The target was a DUF1330 domain-containing protein from Actinomycetota.

Target sequence (residues cited without a prefix): MLNLLRFAEGGRESYRRYSRAVAETFLPRHGGEVLYAGEGAAALVAEEGQEWDAVLLVRYPSREAFLGMVADPEYREVAEWRTVALTEAVLQPTRPWGRPAPAEGADRA

Starting antibody Fv (heavy chain H: and light chain L:, each numbered sequentially): VH: EVQLQESGAELVRPGTSVKMSCKAAGYTFIESFIGWVKQRPGHGLEWIGDILPFGGATNYNEKFKGKATLTADTSSSTAYMQLSSLTSEDSALYYCARGQILQPNVFDYWGQGTLVTVSA VL: DIVMTQSPASLSASVGETVTITCRASENVGNLLTWYQQKQGKSPQLLVYNAANLHEGVPSRFSGSGSGTQFSLKINSLQPEDFGSYYCQHSSVKGPTFGTGTKLEIK

Computed backbone of the complex, before any changes:
């Protein structure tokens, strides 16, 4: 999951509270892992309005694992801390581009 | 395009039950909440509860616990609501609506409504 | 339960006018405030979520504002298709409730 975030006034504190709960409780419970988290800098190539305060990349083993977290009743209350922390957000699912397999030892599929 | 098609109007007797359906199309059914809303003249809009079809987890308005039962069938992309022990207070228009995945009570698409009339 | 109170209950206005509908929450709901439009005989349609974010396809003459307990929906330059009923809703996961509604009629 790619996260593109724009914080509300004072929203960094609410987002830290959310992020702590997710990292300590919900990602371990549902098999997720933060691959990258970073503060946004000025965009080098972008259309107007395409600058973000933070960028995160979170891996879930499957869409079902993410949905399992969303279905968790404890997560539902914590997710509101995310909502109030942000003025704008993108939550974009992705699928990794495959790397070419070595010529020998062909695709295990 | 997202569509929620609800079942047809029901004319029923007090003390019975009714089960209505909400068939989803145009999106991945298990990836969004389905909420249910009651509309009655003079009482506005009331949230009944919601269900996430993935896993079937439900949340109910306390007022509707014991009255409403929410289920979903992922193989048919259909959500259901059963109302039990019907009284005249249950006569209303009932909507299903799609909730956003991280904000389940922001309803971005609505069904056309199922009219339930409870008559002696 | 958080009580949502809308004002006015009804409103008459002419095409081209600007109107404002207000919504008061009995408790602080932050930015978790949603506006719906319901035309007679139709289901509600989402207009604004998170107090100020326009839903996809909603004309820019609609705008939402406010936070905490006080919210407004503003409609600039009314069009014939804008009359109907408007509802606010707090969208908190702890039992959302809807406002009492505002009926907008063309004069």
């Amino acid at each position: 999951m790619l996260n593109l975030l724009r914080f509300a006034e004072g929203g960094r504190e609410s987002y830290r509270r959310y992020s702590r709960a997710v990292a300590e409780t919900f990602l371990p419970r549902h098999g997720g892992e933060v691959l990258y988290a970073g503060e946004g800098a000025a965009a080098l190539v972008a259309e107007e309005g395409q600058e973000w305060d933070a960028v995160l990349l979170v891996r879930y083993p499957s869409r079902e694992a993410f949905l399992g977290m969303v279905a968790d009743p404890e997560y539902r209350e914590v997710a509101e801390w995310r909502t109030v922390a942000l003025t704008e957000a993108v939550l974009q699912p992705t699928r990794p581009w495959g790397r070419p397999a070595p010529a020998e030892g062909a695709d295990r599929a | 395009e997202v569509q929620l098609q609800e079942s047809g109007a029901e004319l029923v007797r007090p003390g019975t039950s009714v089960k209505m359906s909400c068939k989803a199309a145009g999106y991945t059914f298990i990836e969004s909440f389905i909420g249910w809303v009651k509309q009655r003249p003079g009482h506005g809009l009331e949230w009944i509860g919601d269900i996430l079809p993935f896993g079937g987890a439900t949340n109910y308005n306390e007022k509707f616990k014991g009255k409403a039962t929410l289920t979903a069938d992922t193989s048919s992309s259909t959500a259901y609501m059963q109302l039990s022990s019907l009284t005249s207070e249950d006569s209303a228009l009932y909507y299903c609506a799609r909730g956003q995945i991280l904000q389940p009570n922001v309803f971005d698409y609505w069904g056309q409504g199922t009219l339930v009339t409870v008559s002696a | 339960d958080i009580v949502m109170t809308q004002s006015p209950a009804s409103l008459s206005a002419s095409v081209g006018e600007t109107v404002t509908i207000t919504c008061r929450a009995s408790e602080n709901v932050g930015n978790l405030l949603t506006w719906y439009q319901q035309k007679q005989g139709k289901s509600p349609q989402l207009l604004v979520y998170n107090a100020a974010n326009l839903h996809e396809g909603v004309p820019s003459r609609f705008s939402g504002s406010g936070s905490g307990t006080q919210f407004s929906l503003k409609i600039n330059s009314l069009q014939p298709e804008d009359f109907g009923s408007y509802y606010c809703q707090h969208s908190s996961v702890k039992g959302p409730t809807f406002g009492t509604g505002t009926k907008l009629e063309i004069k």

All structures and effects on binding were computed rather than measured, each outcome reflecting how a predictive model judged the interface.

The first mutant, H:Phe33→Leu + H:Asn59→Met + H:Leu102→Ile, placed far below the starting sequence in predicted binding. Originally, H:Phe33 in CDR-H1 had rested on the target's Val70, H:Asn59 in CDR-H2 on Arg76, and H:Leu102 in CDR-H3 on Tyr75, Arg82 and Leu91. The replacements were all hydrophobic but differently shaped, which may have spoiled the fit. The mutant could not be positioned reliably, so its contacts were unknown.

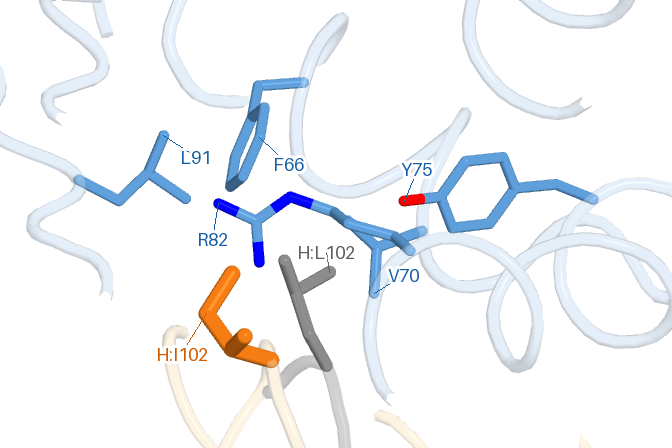
H:Leu102→Ile near Tyr75, Arg82 and Leu91, with the old side chain gray, the new one orange and target residues blue. Only one of the repeated predictions is pictured each time, with dashes for its possible hydrogen bonds; the discussion ignores those that don't recur across predictions.

For H:Phe54→His + H:Pro104→Asp, the prediction was a large setback. H:Phe54 had lain against Glu64 and Leu67, and H:Pro104 against Arg76. Again no dependable complex emerged. A more polar ring and the loss of proline's backbone restraint in CDR-H3 were both plausible causes.

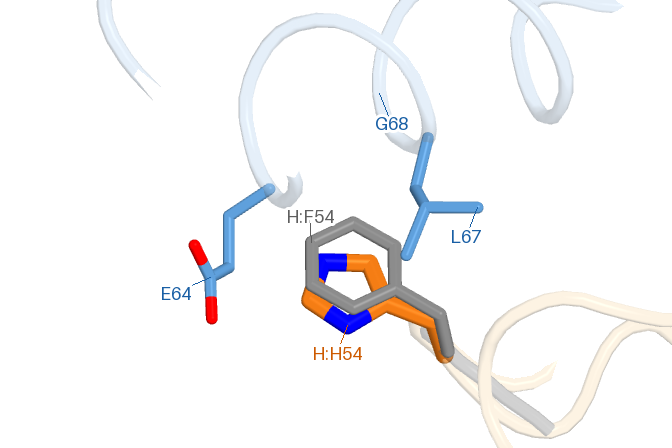
H:Phe54→His beside Glu64, Leu67 and Gly68, with the mutant superimposed on the parent's pose.

The computed outcome of H:Phe33→Tyr + L:Asn31→His was a gain in binding. H:Tyr33 preserved the aromatic contact with Val70. In CDR-L1, L:Asn31 had only grazed Thr83, Val84 and Leu86, whereas histidine packed against Val84 and hydrogen-bonded to the backbone of the other two. Its larger polar ring probably bridged a gap, although neither substitution was tested alone. Both were carried forward in the parent sequence.

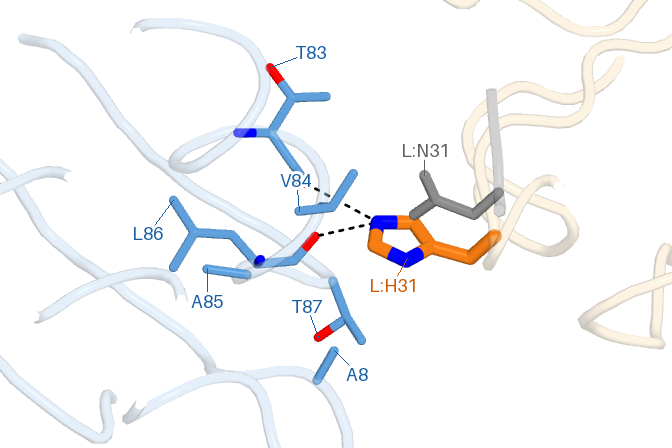
L:Asn31→His beside Thr83, Val84 and Leu86.

As a variant of this new parent, H:Glu31→Arg + H:Phe54→Tyr + H:Ile101→Tyr was predicted to be a weaker binder. H:Arg31 still touched Leu67, but put a positive charge beside Arg63, where glutamate had formed a salt bridge. H:Tyr54 exchanged Glu64 for Ala71, and H:Tyr101 reached Phe66 as well as Val70, while H:Tyr33 shifted from Val70 to Arg76. Charge repulsion and rearrangement around Val70 may both have contributed.

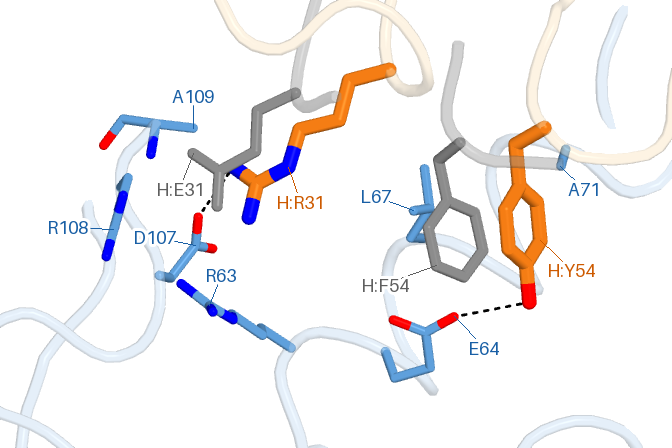
H:Glu31→Arg and H:Phe54→Tyr near Arg63, Glu64, Leu67 and Ala71.

Given H:Gln103→Asn + L:Leu32→Ala + L:Val93→Lys, the mutant was expected to fall short of the parent sequence. H:Asn103 made a hydrogen bond to Thr83, but L:Ala32 gave up nearly all of leucine's packing on Glu80, Thr83 and Val84. In CDR-L3, L:Lys93 still touched Glu80 but lacked valine's backbone hydrogen bond to it and its contact with Arg76. L:His31 also lost both hydrogen bonds, suggesting a looser light-chain fit.

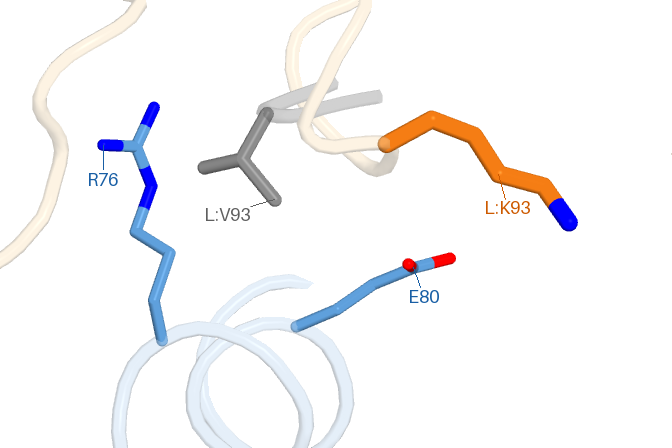
L:Val93→Lys beside Arg76 and Glu80.

Compared with the parent sequence, the binder carrying H:Leu52→Phe + H:Gln100→Arg + L:Val93→Asp showed a gain in predicted affinity. H:Phe52 presented a broader hydrophobic face to Val70 and Ala71, while H:Phe54 added a contact with Gly68 and H:Ile101 one with Phe66. Neither residue at H:100 engaged the target steadily. L:Asp93 lay against Glu80 despite their like charges, and L:Ser92 lost its hydrogen bond to that residue. Better heavy-chain packing may have outweighed these apparent costs. All three substitutions entered the parent sequence.

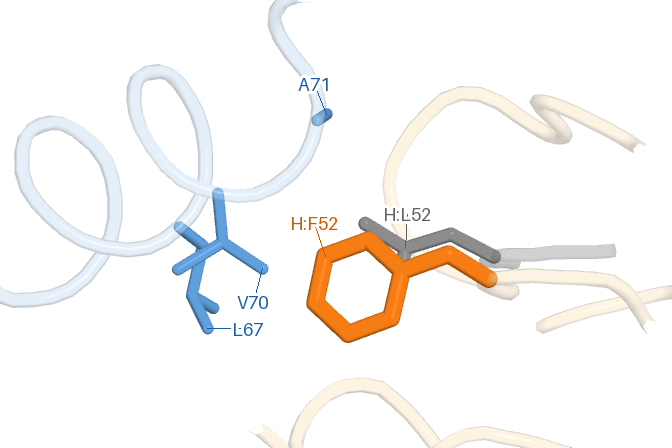
H:Leu52→Phe near Leu67, Val70 and Ala71.

Modelling placed L:Asn50→Gln + L:Asn53→Lys below the updated parent. Both CDR-L2 asparagines had hydrogen-bonded to the backbone of Thr87, in a target strand. L:Lys53 kept its bond and added a salt bridge to Glu88, but L:Gln50 made only glancing contact, and L:His31 lost packing on Leu86 and Thr87. The new charge pair apparently did not make up for the close fit of the short amides.

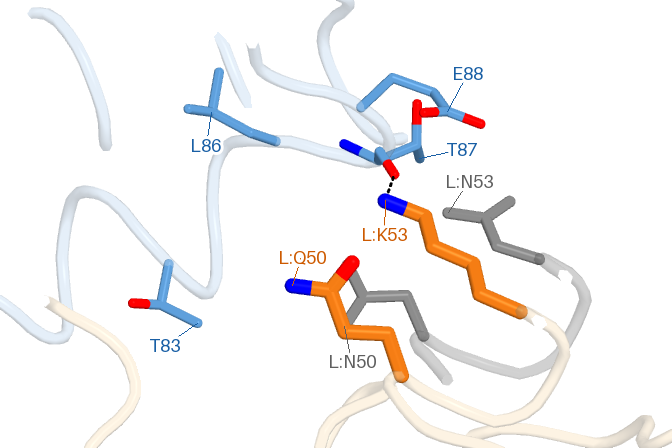
L:Asn50→Gln and L:Asn53→Lys near Leu86, Thr87 and Glu88.

The prediction for H:Asp50→Tyr + H:Asn59→Asp + L:Leu32→Phe amounted to a major setback. H:Asp50 had formed a salt bridge with Arg76 and H:Asn59 had packed against it, but their replacements scarcely reached it. L:Phe32 touched Val84 in addition to Thr83, while L:His31 lost its own Val84 contact. Disturbing two neighbours of Arg76 together, or introducing two bulky rings, could have been responsible.

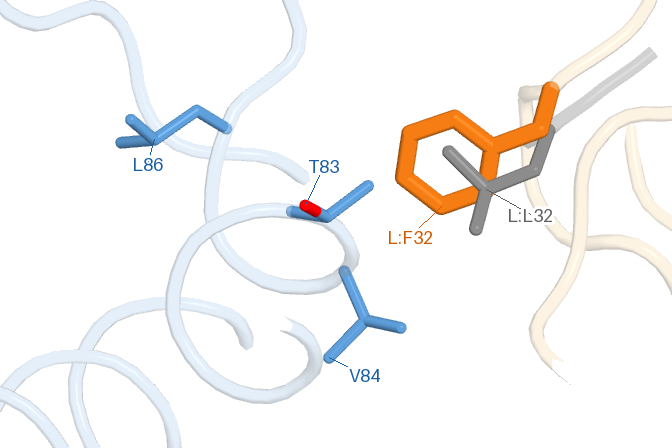
L:Leu32→Phe beside Thr83, Val84 and Leu86.

The modelled outcome of H:Ile30→Phe + H:Ile101→Val + L:Asp93→Arg was a large loss of binding. H:Phe30 met Leu67 as isoleucine had, and the shorter H:Val101 kept Phe66 but lost Val70. L:Arg93 removed the like-charge pairing with Glu80 and hydrogen-bonded to it through its backbone, without forming a salt bridge. Thinner packing on Val70 may have mattered, but the contacts did not explain so large a loss.

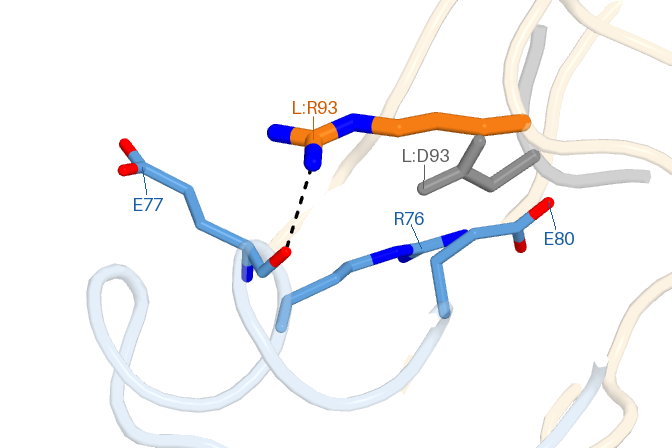
L:Asp93→Arg near Arg76, Glu77 and Glu80.

As a variant of the parent sequence, H:Tyr33→His + H:Asp50→Asn was predicted to bind about equally well. H:His33 left Val70 and only brushed Arg76, and the neutral H:Asn50 gave up the salt bridge to Arg76. Neither contact therefore seemed indispensable, at least when a ring replaced a ring and an amide replaced an acid of similar size. The parent was retained.

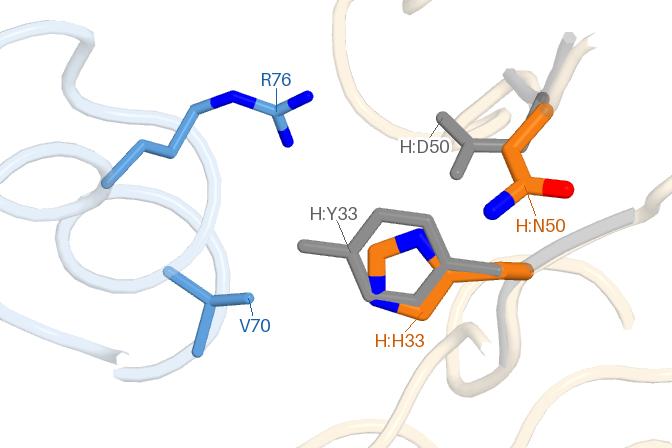
H:Tyr33→His and H:Asp50→Asn near Val70 and Arg76.

With H:Glu31→Arg + H:Asp50→Ala + L:Asp93→Ser, binding was expected to fall far short of the parent's. H:Arg31 again faced Arg63 with a like charge, and H:Ala50 made no stable contact, although L:Ser93 hydrogen-bonded to Glu80. Since the previous mutant had tolerated losing the Arg76 salt bridge, the charge reversal or the space left by alanine seemed a likelier cause.

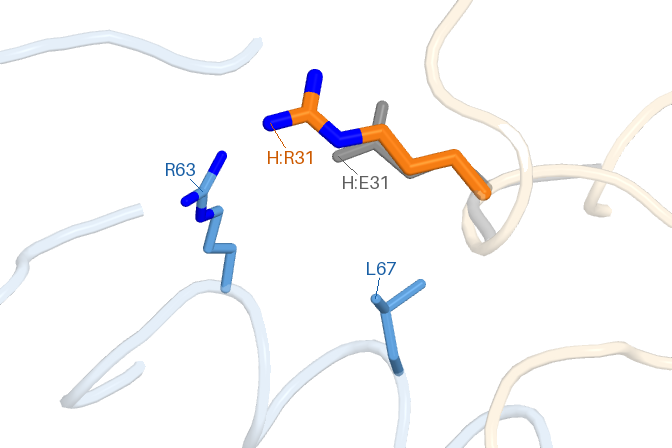
H:Glu31→Arg beside Arg63 and Leu67.

Relative to the parent sequence, the binder carrying H:Gln103→Arg + H:Asn105→Leu + L:Pro96→Ala showed higher computed affinity. H:Arg103 packed on Thr83 as glutamine had, H:Leu105 came just within reach of Arg76, and position L:96 remained without a steady contact. Elsewhere, H:Pro104 gained packing on Arg76, and the framework residue L:Tyr49 packed against and hydrogen-bonded to Glu88, although H:Leu102 lost a backbone hydrogen bond to Thr83. The benefit may thus have been indirect, arising from how the loops settled. This mutant became the parent sequence.

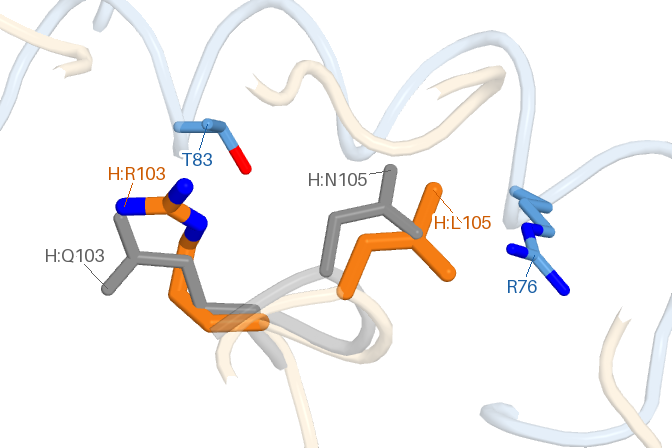
H:Gln103→Arg and H:Asn105→Leu near Arg76 and Thr83.

Prediction put H:Glu31→Val + H:Leu105→Trp + L:Asn53→Tyr far below that parent. H:Val31 kept the Leu67 contact but could not pair with Arg63, and H:Trp105 found no steady partner on the target. L:Tyr53 lay on Thr87 and Glu88 instead of bonding to the strand backbone. H:Tyr33, H:Arg103 and H:Pro104 all lost packing, possibly because the bulky tryptophan disturbed CDR-H3 and its surroundings.

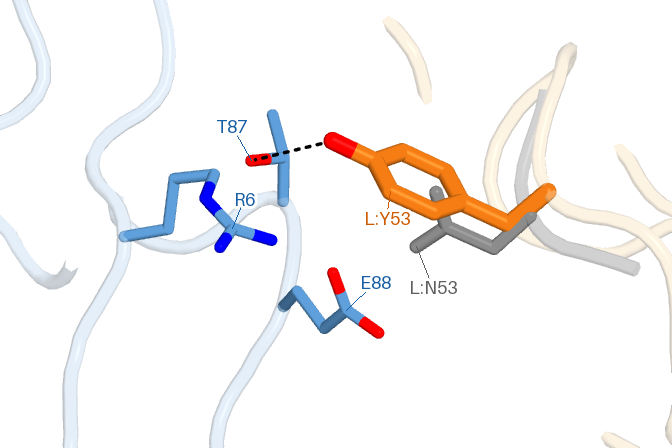
L:Asn53→Tyr near Arg6, Thr87 and Glu88.

For H:Leu102→Trp + L:Asp93→His, the computed verdict was a setback. H:Trp102 retained Arg82 and Leu91, reached Phe66, and made hydrogen bonds to Tyr75 and Thr83. In the parent, L:Asp93 by now bonded to Thr83 and, through its backbone, to Arg76 and Glu80; histidine kept these bonds without the negative charge. These local contacts did not explain the decline, but H:Arg103, H:Pro104 and L:His31 each lost packing, suggesting that the larger rings were accommodated at their expense.

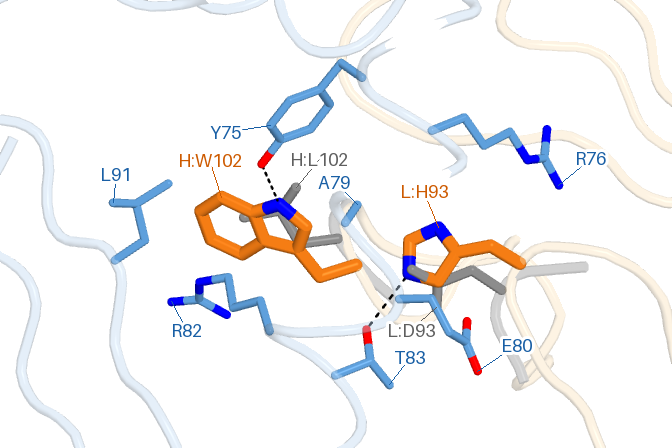
H:Leu102→Trp and L:Asp93→His among Tyr75, Arg76, Glu80, Arg82, Thr83 and Leu91.

H:Tyr33→Arg + H:Asp50→Glu + H:Phe52→Lys resulted in a severe loss of predicted binding. None of the new side chains held a steady contact. Two aromatic residues that had covered Val70 and Ala71 were replaced by charged ones, probably a poor match for that nonpolar surface. H:Glu50 conserved the charge of aspartate yet did not reproduce its salt bridge with Arg76, perhaps because of its extra length.

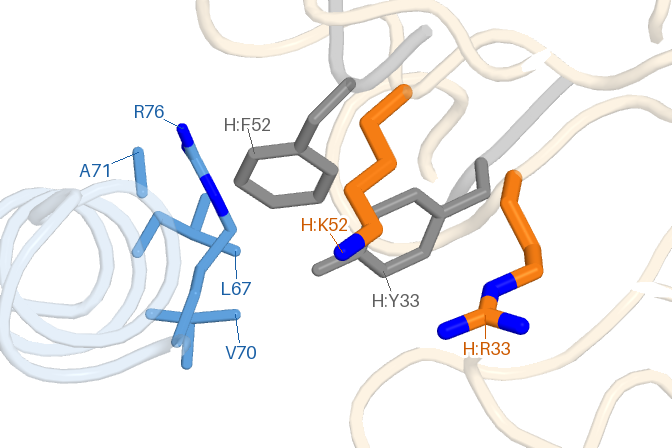
H:Phe52→Lys and H:Tyr33→Arg near Leu67, Val70, Ala71 and Arg76.

The mutant H:Tyr33→Arg + L:Asn53→Thr + L:Asp93→Gly was modelled as a much weaker binder than the parent sequence. H:Arg33 again left Val70, L:Thr53 lost the bond to the Thr87 backbone, and L:Gly93 retained only its backbone hydrogen bond to Glu80. The unchanged H:Asp50 also lost its salt bridge. With three loops affected, the damage was plausibly cumulative.

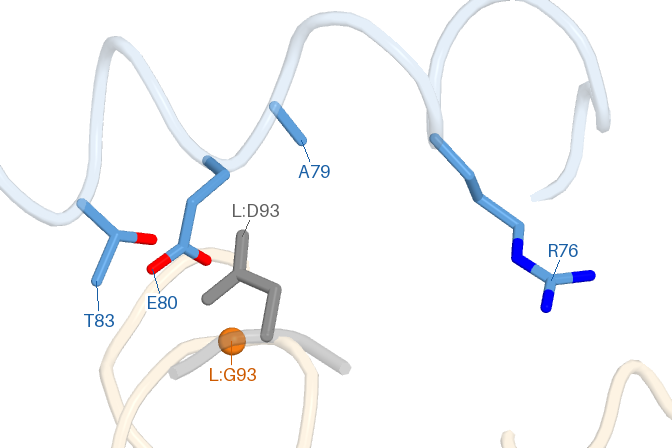
L:Asp93→Gly near Arg76, Ala79, Glu80 and Thr83.

Given H:Asp50→Leu + H:Phe54→Glu + L:Asn53→Arg, the mutant was expected to trail the parent by a wide margin. H:Leu50 no longer engaged Arg76. H:Glu54 merely skimmed Leu67 and Ala71, and an acid probably suited a site bordered by Glu64 less well than phenylalanine had. L:Arg53 exchanged the Thr87 backbone bond for a salt bridge to Glu88, but also approached the like-charged Arg6, and L:Tyr49 lost its hydrogen bond to Glu88.

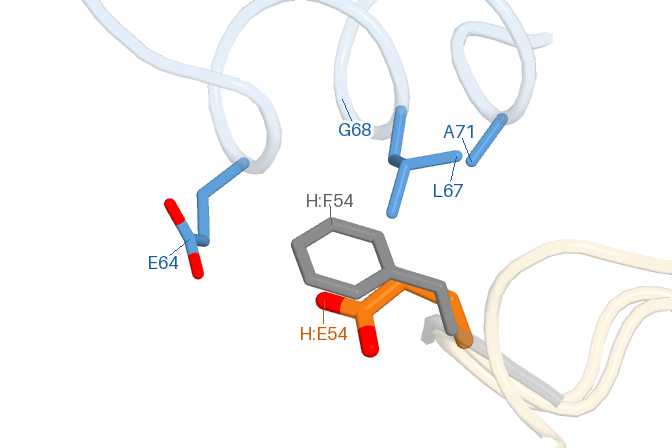
H:Phe54→Glu near Glu64, Leu67, Gly68 and Ala71.

In comparison with the parent sequence, the binder carrying H:Tyr33→Met + H:Arg103→Ser + L:Asn53→Tyr showed a steep loss of predicted affinity. H:Met33, though hydrophobic, did not maintain the contact with Val70, and the short H:Ser103 lost Thr83. L:Tyr53 packed on Thr87 and Glu88 and hydrogen-bonded to Thr87, but no longer to its backbone. H:Asp50 and H:Pro104 also lost their interactions with Arg76, suggesting a disturbance beyond the substituted sites.

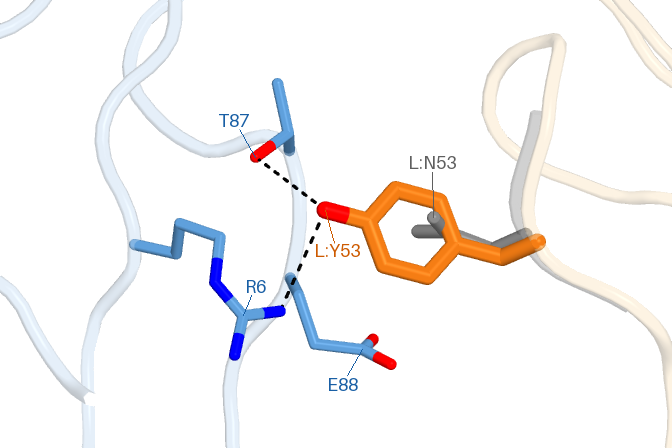
L:Asn53→Tyr beside Arg6, Thr87 and Glu88.

The best design was therefore the last parent sequence, which combined H:Phe33→Tyr + H:Leu52→Phe + H:Gln100→Arg + H:Gln103→Arg + H:Asn105→Leu + L:Asn31→His + L:Val93→Asp + L:Pro96→Ala. Its interface was modelled with confidence, and its predicted binding was far better than that of the starting antibody.

Final sequence: VH: EVQLQESGAELVRPGTSVKMSCKAAGYTFIESYIGWVKQRPGHGLEWIGDIFPFGGATNYNEKFKGKATLTADTSSSTAYMQLSSLTSEDSALYYCARGRILRPLVFDYWGQGTLVTVSA VL: DIVMTQSPASLSASVGETVTITCRASENVGHLLTWYQQKQGKSPQLLVYNAANLHEGVPSRFSGSGSGTQFSLKINSLQPEDFGSYYCQHSSDKGATFGTGTKLEIK

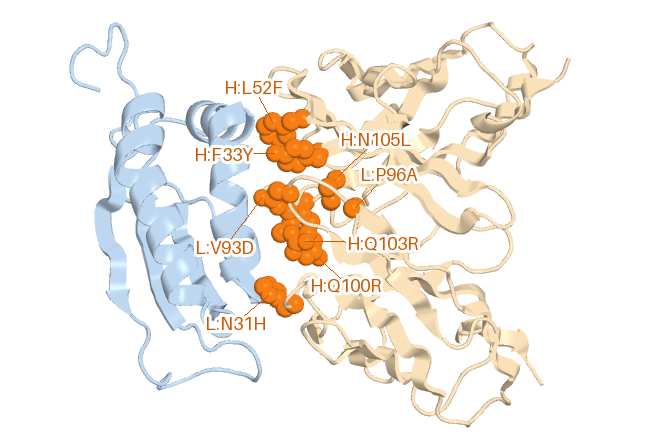
The final complex, with the target pale blue, the binder pale orange and side chains that differ from the start as orange spheres.

Because every mutant combined substitutions, the preferences at single positions remained inferences. On the helical patch formed by Phe66, Leu67, Val70 and Ala71, the predictions favored hydrophobic cover: isoleucines at H:30 and H:101, phenylalanines at H:52 and H:54, and a ring at H:33. Beside it they favored H:Glu31 opposite Arg63, and leucine at H:102 among Tyr75, Arg82 and Leu91. Arg76 was met by H:Asn59, H:Pro104 and H:Asp50, where a compact polar side chain seemed to matter more than the salt bridge itself.

Around Glu80, Thr83 and the following strand, the predictions favored packing from H:Arg103 and L:Leu32, together with well-placed hydrogen bonds. L:His31, L:Asn50 and L:Asn53 bonded to the target backbone, L:Tyr49 to Glu88, and L:Asp93 to Arg76, Glu80 and Thr83, while L:Lys94 paired with Glu77. They disfavored combinations that put a positive charge beside Arg63, replaced aromatic residues on the hydrophobic patch with charged ones, exchanged the CDR-L2 asparagines, or added bulky rings to CDR-H3. A new salt bridge or hydrogen bond was seldom enough when the surrounding packing was lost.